Redesigning a nanobody against a FliG domain protein

The target was the flagellar motor switch protein FliG C-terminal domain-containing protein from Chloroflexota.

Target sequence: MANLDRILTLTDHNIQFWLRTIDEQDLLNGMVGVSAEVRQRVGNNLSPRAKVAVRDYVEAHSDLNQHIIDASIARLESALNMIR

Starting nanobody, numbered sequentially along the chain: QVQLQESGGGLVQAGGSLRLSCAASGGISRFKIMAWFRQAPGKAREFAAGILGSGDITDYEDSVKGRFTISRDNAKNTMYLQMNSLKPEDTAVYYCAALERFLVASPKDEDWYDYWGKGTQVTVSS

Predicted complex (target, then binder):
């Protein structure tokens, strides 16, 4: 399973719409479990300070429970499927 | 439902000062981003100043830098905008806005803000 890899094919507009619809804690947890490419693509659609906050969270939570990561990604994917 | 309420607007001579206040029912500590937007006659509403978290990080539009100071006091449940050296071009309706989330594309984009005051008129005469 490619965690949120569809993000890489979306426009900035659609990513920003997705960002408005999701839970922030799910985004933070999900970013721990995605590829560097997905993390960068999402980060390019965040303010500079928000990008730093995501980076810092991921660095501090590298040992986050995989069940938590998977649950957050499932909710993020569900929201993403409502876009196109 | 939270409502924001501005106060402190009015008529002032160019070069003068005003302090705007923004209060919220239930306090302001829940808001991760708060901001002042302004709308001059015949113009779109635009970002003027923003403040994150407990008040350590601020941002300003270039036209107000050095003249305006945003602050927040969570204990008093109030955000402030100190406006010094006012100019006629500062004439506008000033709105406070608030946002419970931090992970946004741009804090200067009004479309991200969920909570708004009714606005307070600031008029700067020459």
């Amino acid at each position: 399973m490619a965690n949120l890899d569809r993000i890489l094919t979306l426009t900035d507009h659609n990513i920003q719409f997705w960002l408005r619809t999701i839970d922030e804690q799910d985004l933070l947890n999900g970013m721990v479990g995605v590829s560097a490419e997905v993390r960068q693509r999402v980060g390019n659609n965040l303010s500079p300070r928000a990008k730093v906050a995501v980076r810092d969270y991921v660095e501090a939570h590298s040992d986050l429970n995989q069940h938590i990561i998977d649950a957050s990604i499932a909710r993020l994917e569900s929201a993403l499927n409502m876009i196109r | 439902q939270v409502q924001l309420q501005e106060s402190g607007g009015g008529l002032v001579q160019a070069g003068g000062s005003l302090r705007l206040s923004c209060a919220a029912s239930g306090g302001i500590s829940r808001f991760k981003i708060m901001a002042w937007f302004r709308q001059a006659p015949g113009k779109a509403r635009e970002f003027a100043a923003g403040i994150l978290g407990s008040g350590d990080i601020t941002d300003y539009e270039d036209s107000v830098k050095g003249r305006f100071t945003i602050s927040r006091d969570n204990a008093k449940n109030t955000m402030y905008l100190q406006m010094n050296s006012l100019k006629p071009e500062d004439t506008a309706v000033y709105y406070c806005a608030a946002l419970e989330r931090f992970l946004v594309a741009s804090p200067k984009d009004e479309d991200w803000y969920d909570y708004w005051g009714k606005g307070t008129q600031v008029t700067v005469s020459s």

All structures and effects on binding described here were computed, and none was measured.

1. The first round changed the binder's Val104 to Pro. This CDR3 valine made a backbone-to-backbone hydrogen bond with the target's Ser47. Predicted binding was far weaker, with no reliable placement of the binder, so the starting nanobody remained the working design. Proline lacks an amide hydrogen and restricts the backbone, either of which could have upset that pairing.

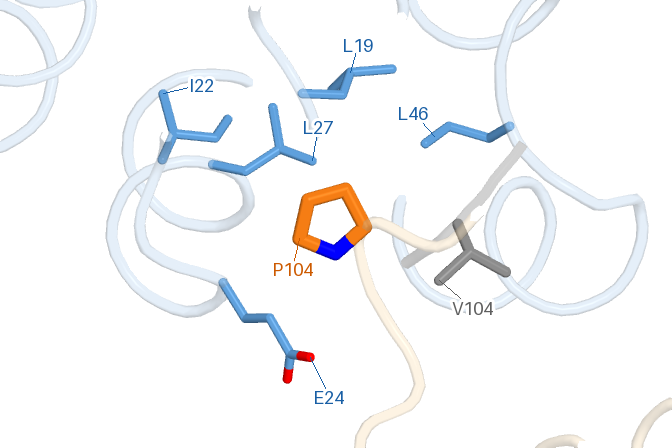
Val104 to Pro near the target's Leu19, Ile22, Glu24, Leu27 and Leu46, with the old side chain gray, the new one orange and target residues blue. Throughout, dashed lines are the polar contacts of just the one model drawn; a bond that most other predictions lack is treated as absent in the text.

2. Next came Leu52 to Tyr in CDR2 and Asp111 to Leu in CDR3. Leu52 only grazed the target's Arg49, while the backbone of Asp111 hydrogen-bonded to the target's Arg20. The pair came out ahead in the prediction and was carried forward. Tyr52 now lay against Arg49, and Leu111 kept the backbone bond. An aromatic ring offers arginine a broad surface, which may have helped, but neither replacement was tested alone.

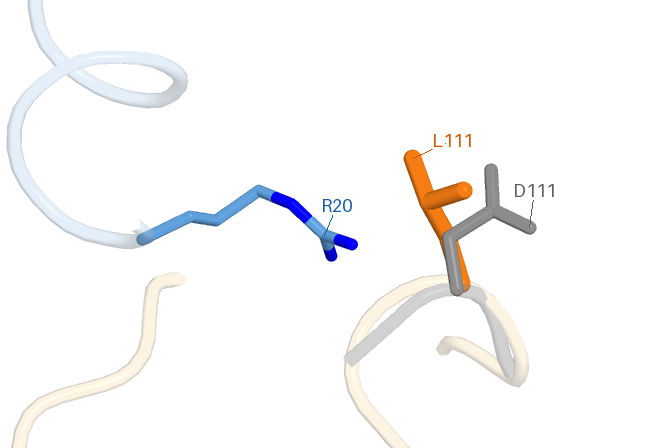
Asp111 to Leu beside the target's Arg20.

3. Phe102 to Trp enlarged a CDR3 ring that rested on the target's Arg49, Ala50 and Ala53, its backbone bonded to the target's Glu24. Predicted affinity was much lower, and Phe102 stayed. Tryptophan kept the backbone bond and the Arg49 contact but lost both alanines, suggesting that the larger ring could not settle against this helix.

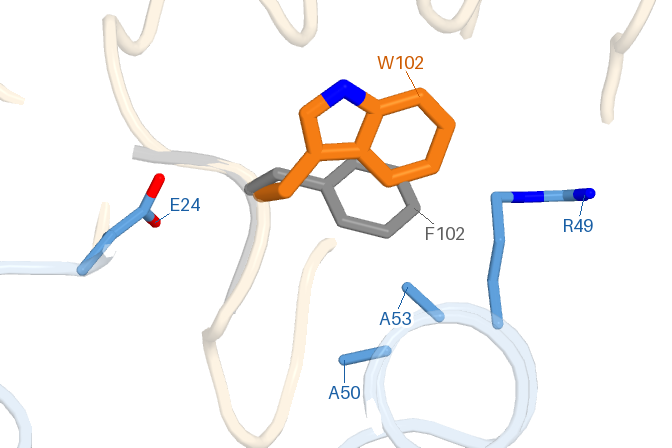
Phe102 to Trp with the target's Glu24, Arg49, Ala50 and Ala53.

4. This round combined Phe102 to Val with Leu103 to Glu. Both old residues bonded to the target's Glu24 through their backbones. Phe102 covered its helical patch, and Leu103 sat among the target's Glu24, Leu27, Leu28, Ala50 and Val54. The variant fell far behind in the prediction and was dropped, having no dependable pose. A carboxylate in that largely hydrophobic pocket is a plausible cause, as is the missing ring.

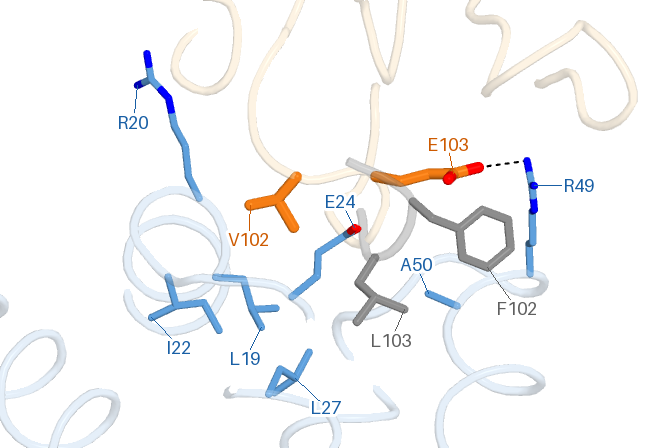
Leu103 to Glu and Phe102 to Val amid target residues including Glu24, Leu27, Arg49 and Ala50.

5. Tyr52 to Phe was paired with Arg101 to Leu. Tyr52 leaned on the target's Arg49. Arg101, in CDR3, hydrogen-bonded to the target backbone at Leu19 and Ile22 and lay against Glu24, forming a salt bridge. This variant was predicted to bind far more weakly and was set aside. Its position on the target was uncertain, but a leucine side chain can supply none of those polar bonds. The lost tyrosine hydroxyl may also have mattered.

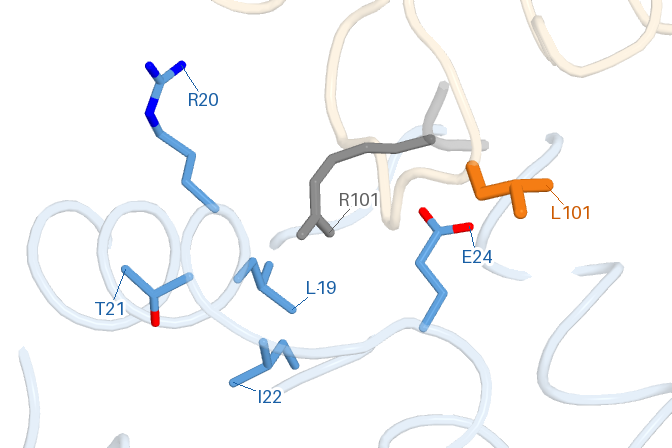
Arg101 to Leu, with the variant superposed on the earlier pose, beside the target's Leu19, Arg20, Thr21, Ile22 and Glu24.

6. The replacements here were Asp59 to Pro in CDR2 and Pro107 to Gln in CDR3. Asp59 formed a salt bridge with the target's Arg49, and Pro107 just brushed the target's Ser47. Predicted binding was weaker, so neither was kept. Neither new residue held a consistent contact with the target. Losing the salt bridge could account for this, though adding one proline and removing another might also have altered the loops.

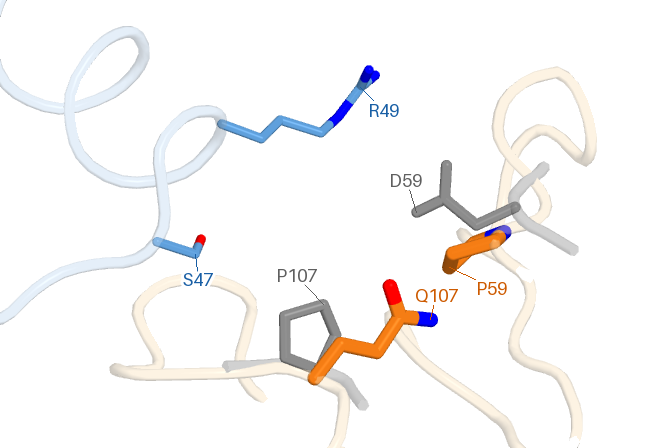
Asp59 to Pro and Pro107 to Gln with the target's Ser47 and Arg49.

7. Arg101 to Glu came with Ala105 to Leu. Arg101 engaged the target's Leu19, Ile22 and Glu24, while Ala105 touched the target's Gln16 and paired backbones with Ser47. Predicted affinity dropped sharply, no trustworthy complex emerged, and the working design stood. Glutamate would probably be unwelcome among backbone carbonyls and beside Glu24, and leucine may have crowded Gln16. The two effects could not be separated.

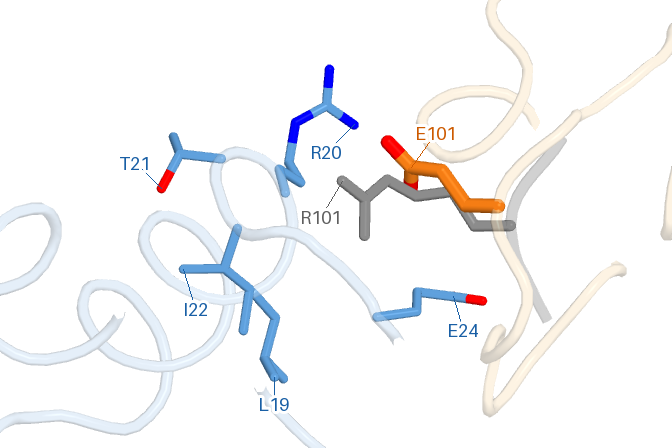
Arg101 to Glu, with the variant overlaid on the earlier pose, near the target's Leu19, Arg20, Thr21, Ile22 and Glu24.

8. Gly55 to Asp added a side chain at a CDR2 position that had no lasting contact with the target. The variant was predicted to bind more tightly and became the working design. Asp55 formed a salt bridge with the target's Arg49. Since this was the only replacement, the likely explanation is the new charge pair with an arginine that the binder already packed against.

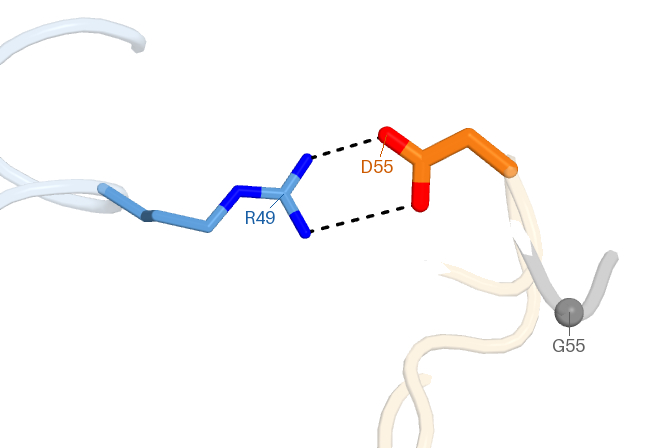
Gly55 to Asp beside the target's Arg49, with the previous binder superposed on the new pose.

9. Phe102 to Trp returned, now with Lys108 to Arg in CDR3. Phe102 still lay on the target's Arg49, Ala50 and Ala53, whereas Lys108 had no regular partner on the target. The pair came out far behind in the prediction and was discarded. Arg108 found no partner either, and Trp102 again kept Glu24 and Arg49 while losing the alanines. Given round 3, the tryptophan was probably enough to explain the result.

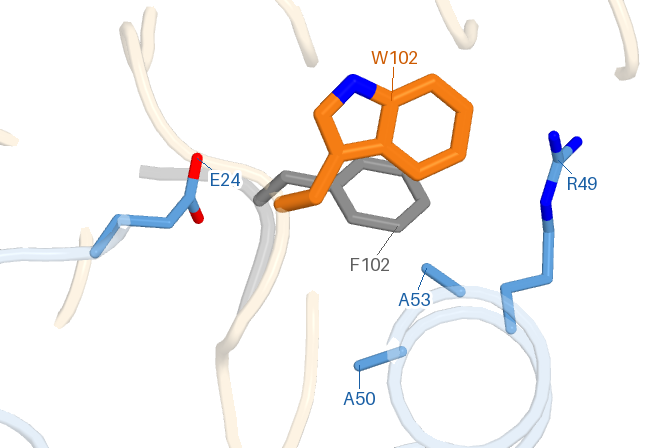
Phe102 to Trp against the target's Glu24, Arg49, Ala50 and Ala53.

10. Ser54 to Glu in CDR2 was tried with Leu99 to Thr in CDR3. Ser54 made only glancing contact with the target's Arg49, and Leu99 had no persistent target contact. Predicted affinity was higher, and both replacements joined the working design. Neither new residue engaged the target steadily, although the binder's Leu111 now packed against the target's Arg20. A small loop adjustment is possible, but the contacts do not show how either replacement contributed.

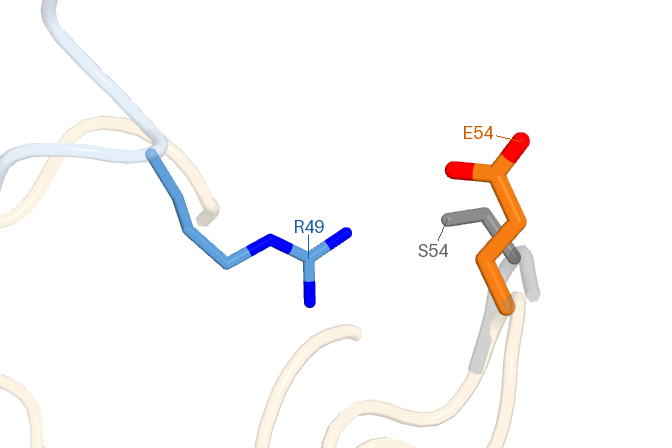
Ser54 to Glu near the target's Arg49.

11. Ile57 to Pro in CDR2 accompanied Arg101 to Asp. Ile57 rested on the target's Arg49. Arg101 by now bonded to the target backbone at Arg20 and Ile22 and lay along Arg20 and Glu24. Predicted binding was far weaker, with no credible pose, and the pair was rejected. Like leucine and glutamate, aspartate cannot donate arginine's hydrogen bonds, which suggests a shared cause. Each of those variants carried a second replacement, however, and here proline could have distorted CDR2.

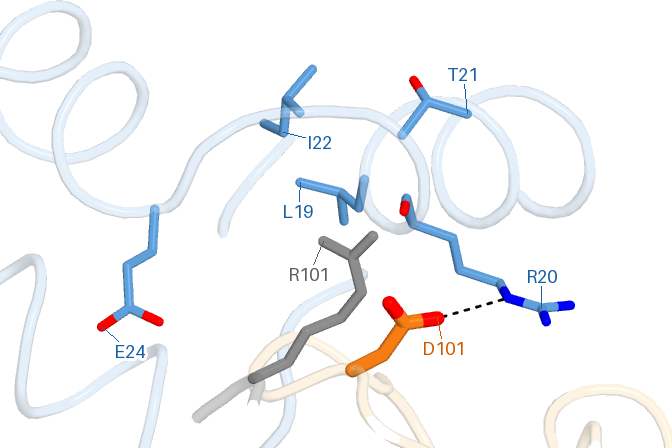
Arg101 to Asp with the target's Leu19, Arg20, Thr21, Ile22 and Glu24.

12. Leu111 to Ile moved the branch point of a side chain lying against the target's Arg20. Predicted affinity was essentially unchanged, and the working design kept leucine. Isoleucine made the same contact, so this spot seemed to accept either aliphatic shape.

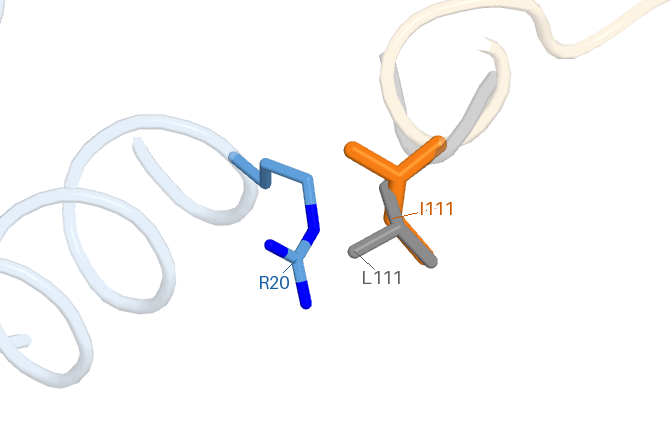
Leu111 to Ile next to the target's Arg20.

13. Phe102 to Asp put a charge in place of the ring, which at this stage touched the target's Arg49 and Ala53. The variant was predicted to bind much more weakly and was not retained. Asp102 preserved the backbone bond to the target's Glu24 and gained a salt bridge to Arg49. However, the binder's Asp55 lost its own bridge, and Leu111 lost its packing on the target's Arg20. Apparently one charge pair merely displaced another, at the cost of the ring's packing.

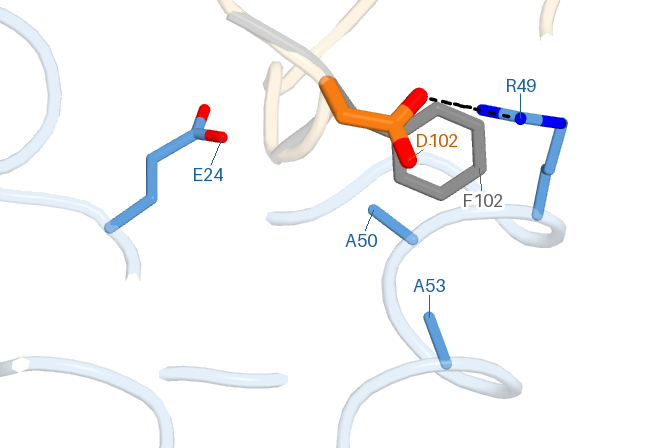
Phe102 to Asp with the target's Glu24, Arg49, Ala50 and Ala53.

14. Leu103 to Pro altered the residue that filled the pocket lined by the target's Leu27, Leu28, Ala50 and Val54, and whose backbone bonded to Glu24. In the prediction it finished far behind, without a well-defined binding mode, so Leu103 stayed. Proline probably reached too little of the pocket and also had no amide hydrogen to offer Glu24.

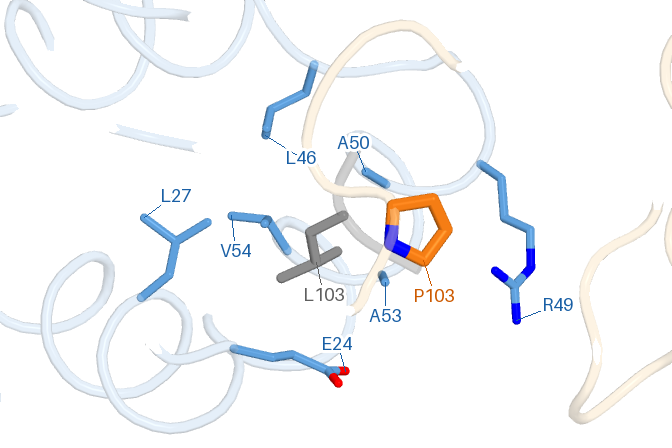
Leu103 to Pro among target residues including Glu24, Leu27, Ala50 and Val54.

15. Tyr52 to Ala and Leu103 to Asn changed, respectively, a ring on the target's Arg49 and the occupant of that same pocket. Predicted affinity was far lower, the binder could not be placed with confidence, and both were abandoned. Asparagine is close to leucine in size but polar, so it probably suited the pocket poorly. Removing the tyrosine ring may have added to the loss.

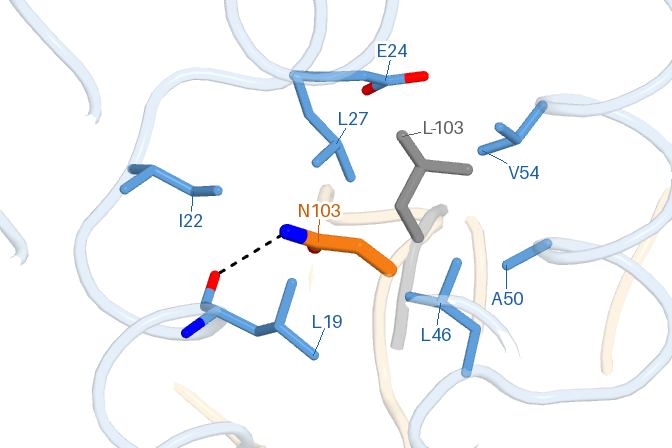
Leu103 to Asn near the target's Leu19, Ile22, Glu24, Leu27, Leu46, Ala50 and Val54.

16. Tyr52 to Phe was combined with Val104 to Thr. Tyr52 contacted the target's Arg49, and Val104 paired backbones with the target's Ser47. Predicted binding was much weaker, leaving the working design as it was. Yet Phe52 still touched Arg49, and Thr104 kept the pairing and added another backbone hydrogen bond to Ser47. The contacts therefore do not explain the loss, which could reflect the hydroxyl removed at 52, the one introduced at 104, or both.

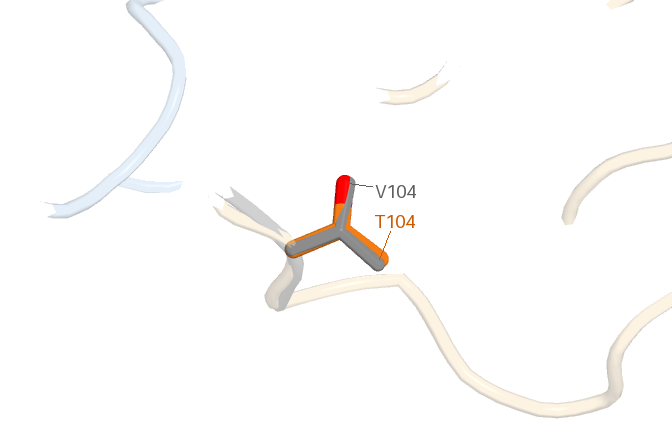
Val104 to Thr, with no target residue near enough to be drawn.

The best design overall was the one from round 10, carrying Leu52 to Tyr, Ser54 to Glu, Gly55 to Asp, Leu99 to Thr and Asp111 to Leu. Its predicted binding was far stronger than that of the starting nanobody, and its interface was modelled with confidence.

Final sequence: QVQLQESGGGLVQAGGSLRLSCAASGGISRFKIMAWFRQAPGKAREFAAGIYGEDDITDYEDSVKGRFTISRDNAKNTMYLQMNSLKPEDTAVYYCAATERFLVASPKDELWYDYWGKGTQVTVSS

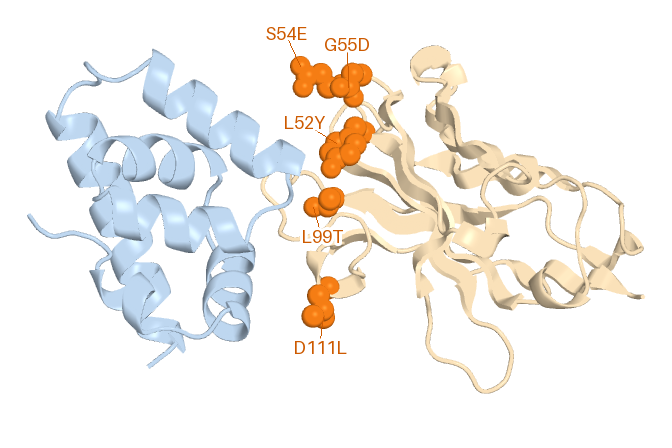
The whole final complex, with the target pale blue, the binder pale orange and side chains that differ from the start as orange spheres.

Against this target, the predictions favored leaving the binder's CDR3 core intact. That meant Arg101 donating hydrogen bonds to the target backbone, Phe102 fitting against the target's Arg49 and Ala53, and Leu103 filling the hydrophobic pocket. Val104 and Ala105 supplied the backbone pairing with the target's Ser47, and Trp112, which was never varied, covered the target's Gln16, Leu19 and Arg20.

The predicted gains came around that core. The favored CDR2 surrounded the target's Arg49 with aromatic Tyr52, aliphatic Ile57 and acidic Asp55, the only gain traced to a single replacement. At binder position 111, leucine and isoleucine served about equally against Arg20. The predictions argued directly against proline at binder positions 103 and 104, and against a larger ring or an acid at 102. Less directly, through paired replacements, they discouraged polar side chains at 103 or 104 and giving up Arg101, Tyr52 or Asp59.